Antibody Fv design against a DRBM domain-containing protein

The target is a DRBM domain-containing protein from Stephania yunnanensis, possibly a single domain of it. The site spans two helical stretches, nearby loop and strand residues, and the C-terminal tail.

Target sequence: MTMDETGVHKNLLQETAHRAGLNLPVYTTVRSSPDHLPVFTSTVELEDLKFNGAPAKTKKQAEKNAAMAAWAALKQRCSRWKVR

Starting Fv: VH: QVQLRESGPGLVKPSQTLSLTCTVSGDSIIKLFRTWNWIRQRPGRGLEWIGYINHRGKTNYNPSLRSRIAISLETAKNQLSLRLSSVSAADTAIYYCARAVLVYAGGILLWVFDFWGQGTLVTVSS VL: DIQMTQSPSSLSASVGDRVTITCRASHNISLYLNWYQQKPGKAPKLLIYAASNLASGVPSRFSGSGSRTDFTLTISSLQPEDFAAYYCQQNYDNLWTFGQGTRLEIK

Computed backbone of the complex, before any changes:
Amino acid sequence: MTMDETGVHKNLLQETAHRAGLNLPVYTTVRSSPDHLPVFTSTVELEDLKFNGAPAKTKKQAEKNAAMAAWAALKQRCSRWKVR
Amino acid sequence: QVQLRESGPGLVKPSQTLSLTCTVSGDSIIKLFRTWNWIRQRPGRGLEWIGYINHRGKTNYNPSLRSRIAISLETAKNQLSLRLSSVSAADTAIYYCARAVLVYAGGILLWVFDFWGQGTLVTVSS
Amino acid sequence: DIQMTQSPSSLSASVGDRVTITCRASHNISLYLNWYQQKPGKAPKLLIYAASNLASGVPSRFSGSGSRTDFTLTISSLQPEDFAAYYCQQNYDNLWTFGQGTRLEIK
Repeated sequence: MTMDETGVHKNLLQETAHRAGLNLPVYTTVRSSPDHLPVFTSTVELEDLKFNGAPAKTKKQAEKNAAMAAWAALKQRCSRWKVR
Repeated sequence: QVQLRESGPGLVKPSQTLSLTCTVSGDSIIKLFRTWNWIRQRPGRGLEWIGYINHRGKTNYNPSLRSRIAISLETAKNQLSLRLSSVSAADTAIYYCARAVLVYAGGILLWVFDFWGQGTLVTVSS
Repeated sequence: DIQMTQSPSSLSASVGDRVTITCRASHNISLYLNWYQQKPGKAPKLLIYAASNLASGVPSRFSGSGSRTDFTLTISSLQPEDFAAYYCQQNYDNLWTFGQGTRLEIK
């Protein structure tokens, strides 16, 4: 079975980090609005890299957005090798 | 361009420690998405992965050799090293260092060995 | 511990022949399988990564297929320079293993 970027990005990022021998992803979420109208922004750290996700109404969705951003960046970075 | 070169004694006595250095040029050993590997090939035999070290100094070793292996980085010289303790004739082999890079392909991220040193023969003999 | 078994261990073939080498993993390794070529006296060279992707500069007569546990390397029209040992290698987990190798001789 082939996985792609349309799958569950948090699980995909964690499984990929594990198989690659990297530290597992660490999420930090910040609430940036009044209590009655919360907006969450999450950052995921993978090794020395930090990836910011789009704002969301919930912490769970903010983390998912950060994981999506991380996966896209990893895909782009690891596609640049001239594989010999 | 990336080049790796193994160096060290070609002859080691039984029960002593085999010690090798791999000098890397054209890349940095402290960058992400690379692992630095030792692989050996005993006479008439296939390839045997010994272990890797990554940019943070985290190691992973072949379980069959784990108790005798130490891989380390010397970041100031852009070098990695291998120490294999308590050697015997069974450790006579060509030793390679190799870079592995993390590559996206087929919907996955996987390691590939893209640059290898030329190899250095180490003979364990009295 | 993931073991990789290649078949055959050795074979002889003529220039122009189609050659097939197989590699079987003891566990499902998805597409985490690479093929390397080693010519006599030389370091190994990457041929195929992620089961089916040709490395840069590898002639199109080489191809790879398979997934999970069963993988195949094919040379569609054997050339004299293809005399070499061929190794599959898994990196599904962090304890990487090579197959025992296949020695290809050209008649």

Every structure and binding outcome here comes from computation rather than experiment. Numbering runs sequentially along each chain, not by an antibody scheme. Each candidate is built on and compared with the reference, meaning the best design so far.

The first candidate changes heavy-chain lysine 58 to threonine, heavy-chain valine 101 to arginine and light-chain asparagine 94 to aspartate. The lysine and asparagine hydrogen-bond to the target backbone at Gly21 and His18, respectively, while the valine rests against target Trp81. This form is predicted to perform far worse than the reference. The Fv docks differently, both bonds disappear, and the arginine forms a salt bridge with target Asp48. No single replacement can be blamed.

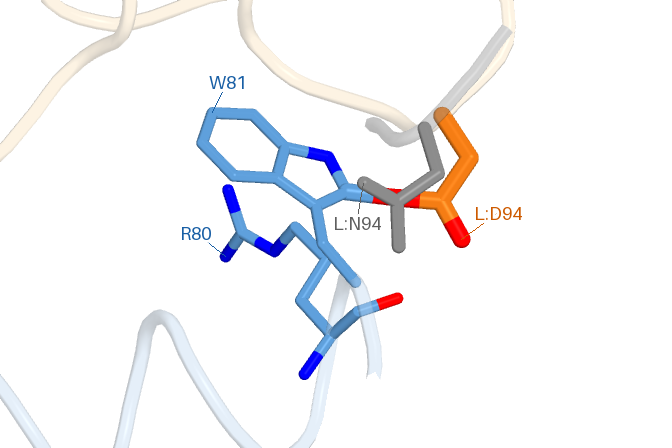
Light-chain asparagine 94 (gray, old binder overlaid on the new pose) to aspartate (orange), with target Arg80 and Trp81 (blue). Only one of the repeated predictions is pictured each time, with dashes for its possible hydrogen bonds; only those that persist from model to model count as bonds in the text.

Heavy-chain leucine 102 to isoleucine alters a CDR-H3 residue that contacts target Ala20 and Cys78 and bonds through its backbone to target Trp81. With this replacement, the Fv is expected to bind less avidly. Only the Cys78 contact survives, suggesting that branching near the backbone fits poorly here.

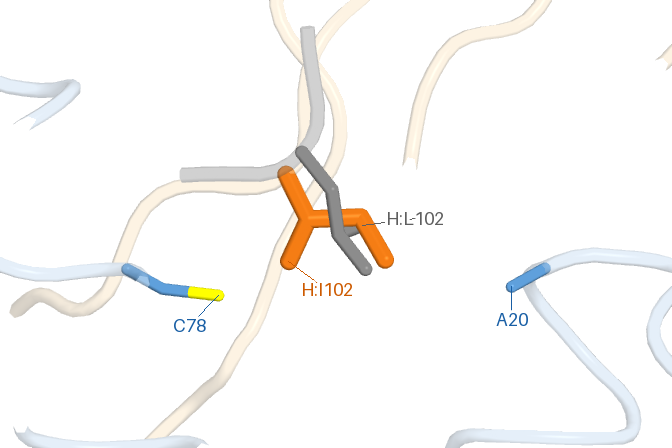
Heavy-chain leucine 102 to isoleucine, with target Ala20 and Cys78.

The next candidate combines heavy-chain lysine 58 to histidine with light-chain aspartate 93 to tryptophan and asparagine 94 to phenylalanine. The aspartate only grazes target Arg19, while the other two bond to the target backbone. Judged against the reference, the set confers diminished predicted binding. The tryptophan lies against target His18, but this probably cannot offset losing both hydrogen bonds.

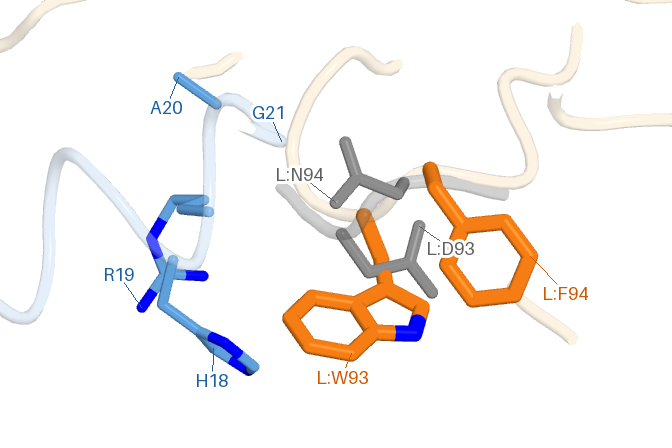
Light-chain asparagine 94 to phenylalanine and aspartate 93 to tryptophan, with target His18 through Gly21.

Light-chain aspartate 93 to asparagine removes the charge from that CDR-L3 residue beside target Arg19. For modelled binding, this is inconsequential. The asparagine finds no lasting partner, so the position appears peripheral.

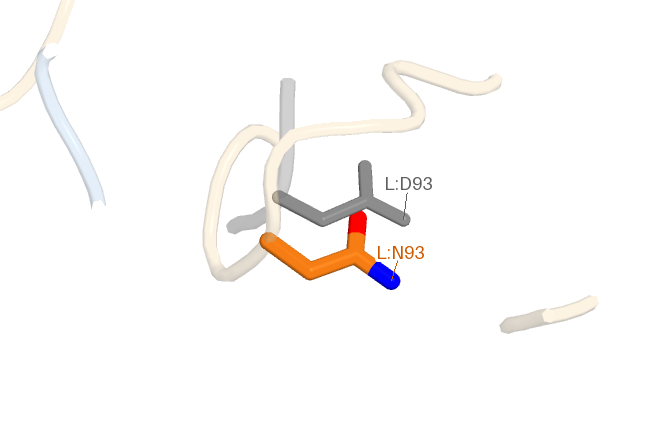
Light-chain aspartate 93 to asparagine, with no target residue near enough to show.

Heavy-chain phenylalanine 33 to leucine shrinks a CDR-H1 side chain nestled against target Leu49, Leu74, Arg77 and Cys78. The candidate behaves in the model as roughly equivalent to the reference. Leucine retains only Arg77, and the contacts do not explain why this costs so little.

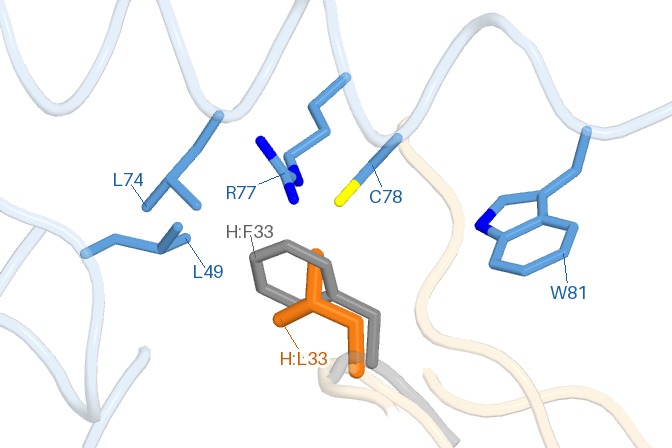
Heavy-chain phenylalanine 33 to leucine, with target Leu49, Leu74, Arg77 and Cys78.

Heavy-chain phenylalanine 33 to tyrosine adds a hydroxyl to the ring on that same patch. This form is predicted to perform on a par with the reference. Tyrosine keeps every partner except target Leu49. The position seems to accept various sizeable, mostly nonpolar side chains.

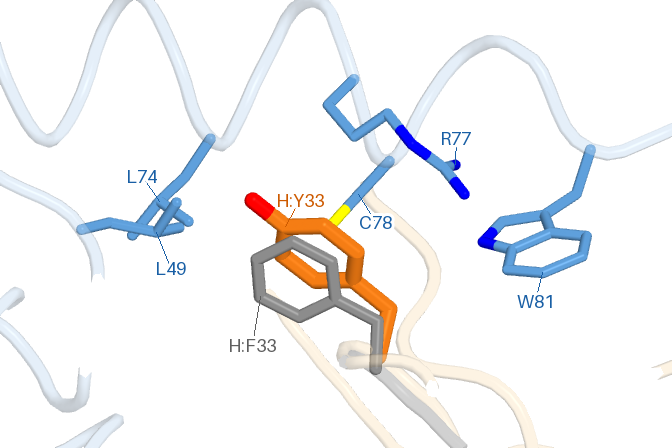
Heavy-chain phenylalanine 33 to tyrosine, with target Leu49, Leu74, Arg77 and Cys78.

Light-chain serine 56 to arginine changes a CDR-L2 residue that touches target Lys82 and shares a backbone hydrogen bond with target Val83. The Fv is expected to bind much as before. Arginine trades that bond for packing against Val83 and sits near the like charge of Lys82, which a flexible tail may accommodate.

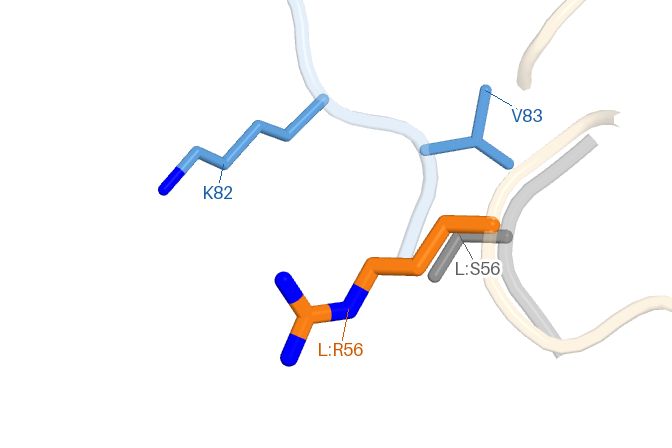
Light-chain serine 56 to arginine, with target Lys82 and Val83.

Heavy-chain tyrosine 104 to valine replaces a CDR-H3 residue lying against target Lys75 and Cys78, bonded backbone to backbone with the latter. The replacement confers diminished computed binding. Valine touches both residues but loses the bond, and heavy-chain Leu102 and Leu109 also leave Cys78. The ring may help seat the whole loop on the helix.

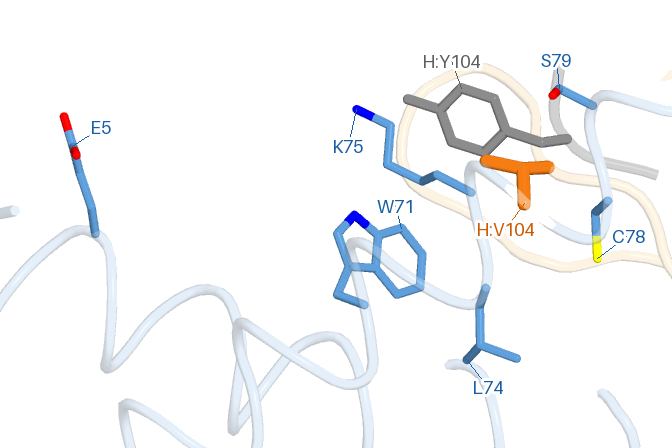
Heavy-chain tyrosine 104 to valine, with target Trp71, Leu74, Lys75 and Cys78.

Another candidate changes heavy-chain tyrosine 52 to phenylalanine, leucine 109 to threonine and aspartate 114 to serine. The leucine sits among target Thr16, Trp71, Leu74 and Cys78, whereas the tyrosine and aspartate merely brush target Gly21 and Arg84, respectively. For predicted binding, the combination is very harmful. Phenylalanine has no stable contact, and serine meets target Trp81. Threonine gains a backbone bond to target Arg19 but packs only against Thr16. Lost hydrophobic packing is a plausible cause, though it is not isolated.

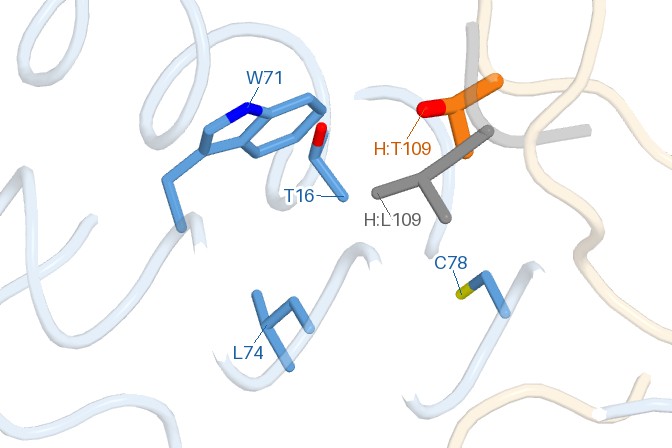
Heavy-chain leucine 109 to threonine, with target Thr16, Trp71, Leu74 and Cys78.

Light-chain asparagine 94 to glutamate replaces the amide bonded to the backbone of target His18. The candidate behaves in the model as a severely compromised binder. Glutamate only skims His18, probably because it is longer and cannot donate a hydrogen bond. Aspartate and phenylalanine, tried earlier in combinations, also lack a side-chain donor.

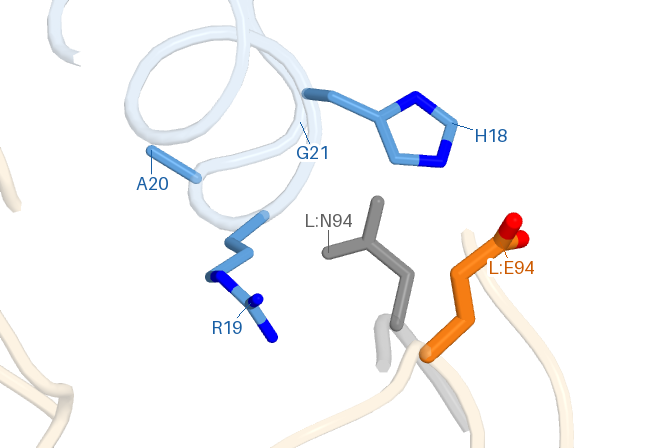
Light-chain asparagine 94 to glutamate, with target His18 through Gly21.

Light-chain serine 30 to threonine adds a methyl group at a CDR-L1 position without persistent target contact. This form is predicted to perform about as well as the reference. Threonine likewise stays unengaged, which probably explains the result.

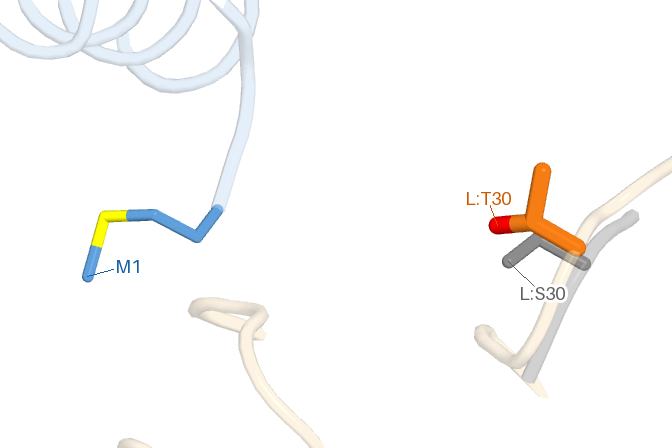
Light-chain serine 30 to threonine, with target Met1.

Light-chain serine 56 to tryptophan enlarges the residue contacting target Lys82 and Val83. The Fv is expected to bind about as avidly as before. Tryptophan preserves the Val83 backbone bond and reaches target Arg84, while heavy-chain Lys58 loses its bond to target Gly21. As with arginine, there seems to be room for bulk. The starting Fv remains the reference.

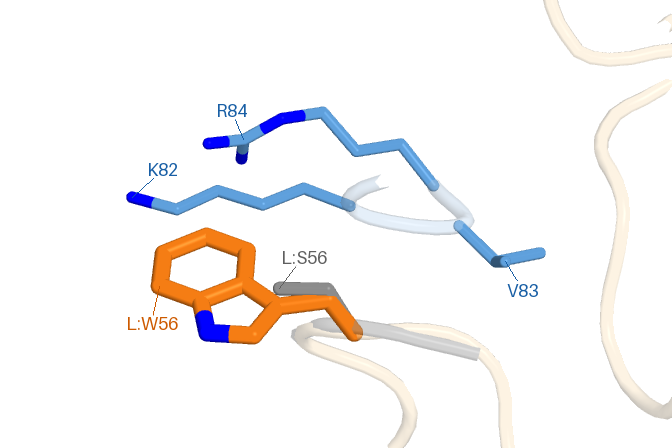
Light-chain serine 56 to tryptophan, with target Lys82, Val83 and Arg84.

Heavy-chain phenylalanine 113 to glycine removes a CDR-H3 side chain that makes no sustained target contact. The replacement confers improved predicted binding, and this candidate becomes the reference. Glycine does not engage the target either. Elsewhere, heavy-chain His55 bonds to target Asp48 and heavy-chain Phe115 meets target Arg84, while heavy-chain Leu32 and Arg56 lose interactions with target Glu47. The benefit looks indirect, perhaps arising as the loop resettles.

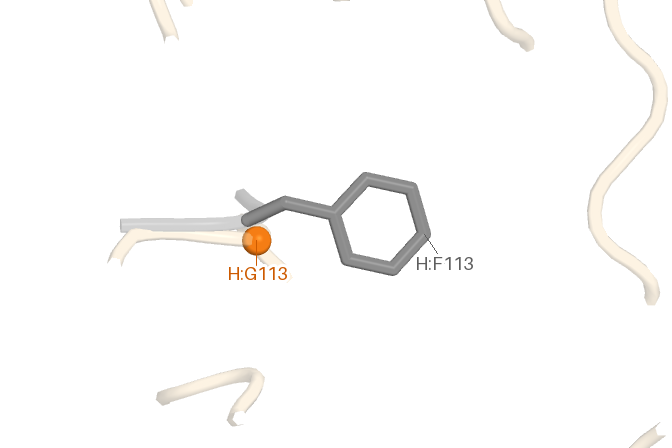
Heavy-chain phenylalanine 113 to glycine, with no target residue near enough to show.

On that background come heavy-chain tryptophan 111 to phenylalanine, light-chain tyrosine 32 to proline and light-chain tyrosine 92 to asparagine. The tryptophan touches target Ala20 and bonds to its backbone. Both tyrosines lie against target Arg19, the second also bonding to it through the backbone. For computed binding, the set is beneficial, and it carries forward into the reference. Phenylalanine covers target Ala20 and Leu22, proline still touches Arg19, and the new asparagine hydrogen-bonds to it. The backbones of heavy-chain Leu109 and light-chain Asn94 also gain bonds to Arg19. Smaller residues may fit this helix end more closely, though the credit cannot be divided.

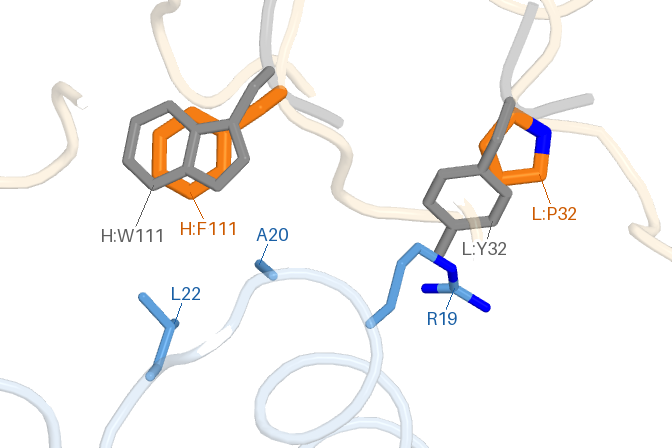
Heavy-chain tryptophan 111 to phenylalanine and light-chain tyrosine 32 to proline, with target Arg19, Ala20 and Leu22.

The next candidate changes heavy-chain leucine 109 to valine, heavy-chain leucine 110 to isoleucine and light-chain serine 56 to aspartate. The first leucine bridges target Thr16, Trp71, Leu74 and Cys78, the second grazes target Arg19, and the serine bonds to target Val83. In the model, the candidate behaves as a much poorer binder than the reference. The pose shifts, and valine keeps its backbone bond to Arg19 but packs against target Glu15 instead. Isoleucine disengages, and aspartate scarcely reaches the tail. Shortening position 109 is again a suspect, but the other replacements may contribute.

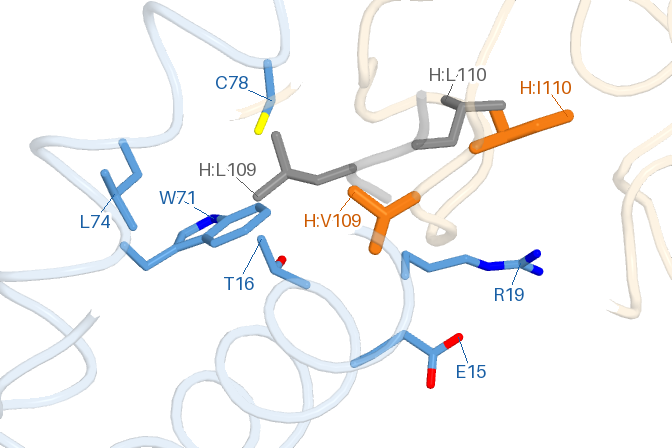
Heavy-chain leucine 109 to valine and leucine 110 to isoleucine, with target Glu15, Thr16, Arg19, Trp71, Leu74 and Cys78.

The best design overall carries heavy-chain Phe111 and Gly113 with light-chain Pro32 and Asn92. It is predicted to bind better than the starting Fv, and its interface is modelled with confidence.

Final Fv: VH: QVQLRESGPGLVKPSQTLSLTCTVSGDSIIKLFRTWNWIRQRPGRGLEWIGYINHRGKTNYNPSLRSRIAISLETAKNQLSLRLSSVSAADTAIYYCARAVLVYAGGILLFVGDFWGQGTLVTVSS VL: DIQMTQSPSSLSASVGDRVTITCRASHNISLPLNWYQQKPGKAPKLLIYAASNLASGVPSRFSGSGSRTDFTLTISSLQPEDFAAYYCQQNNDNLWTFGQGTRLEIK

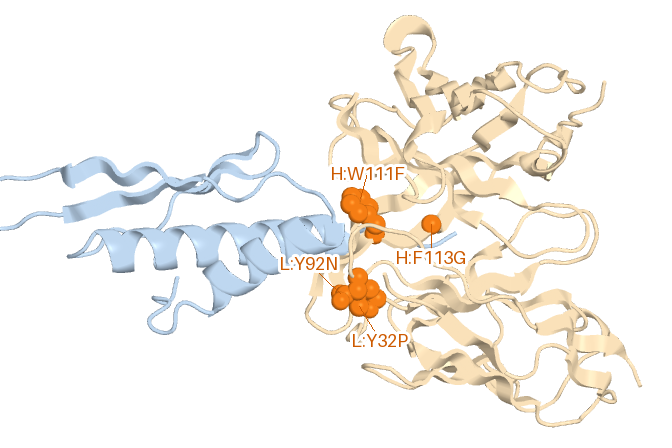
The final complex, with the target pale blue, the Fv pale orange and the replaced side chains as orange spheres.

The predictions favor a hydrophobic CDR-H3 against the target helix from Trp71 to Cys78, with leucine at heavy-chain 102, tyrosine at 104 and probably leucine at 109. Heavy-chain Val101 and Val103 and light-chain Tyr49 cover the tail around target Trp81 and Val83. Near target His18 through Gly21, the predictions favor hydrogen-bonding amides, especially light-chain Asn94, along with the combination of heavy-chain Phe111 and light-chain Pro32 and Asn92. They also prefer glycine to phenylalanine at heavy-chain 113. Heavy-chain 33 and light-chain 30, 56 and 93 tolerate the single replacements tried, without gain. The models argue against acidic residues at light-chain 94 and beta-branched residues at heavy-chain 102, 104 and, on evidence from combinations only, 109.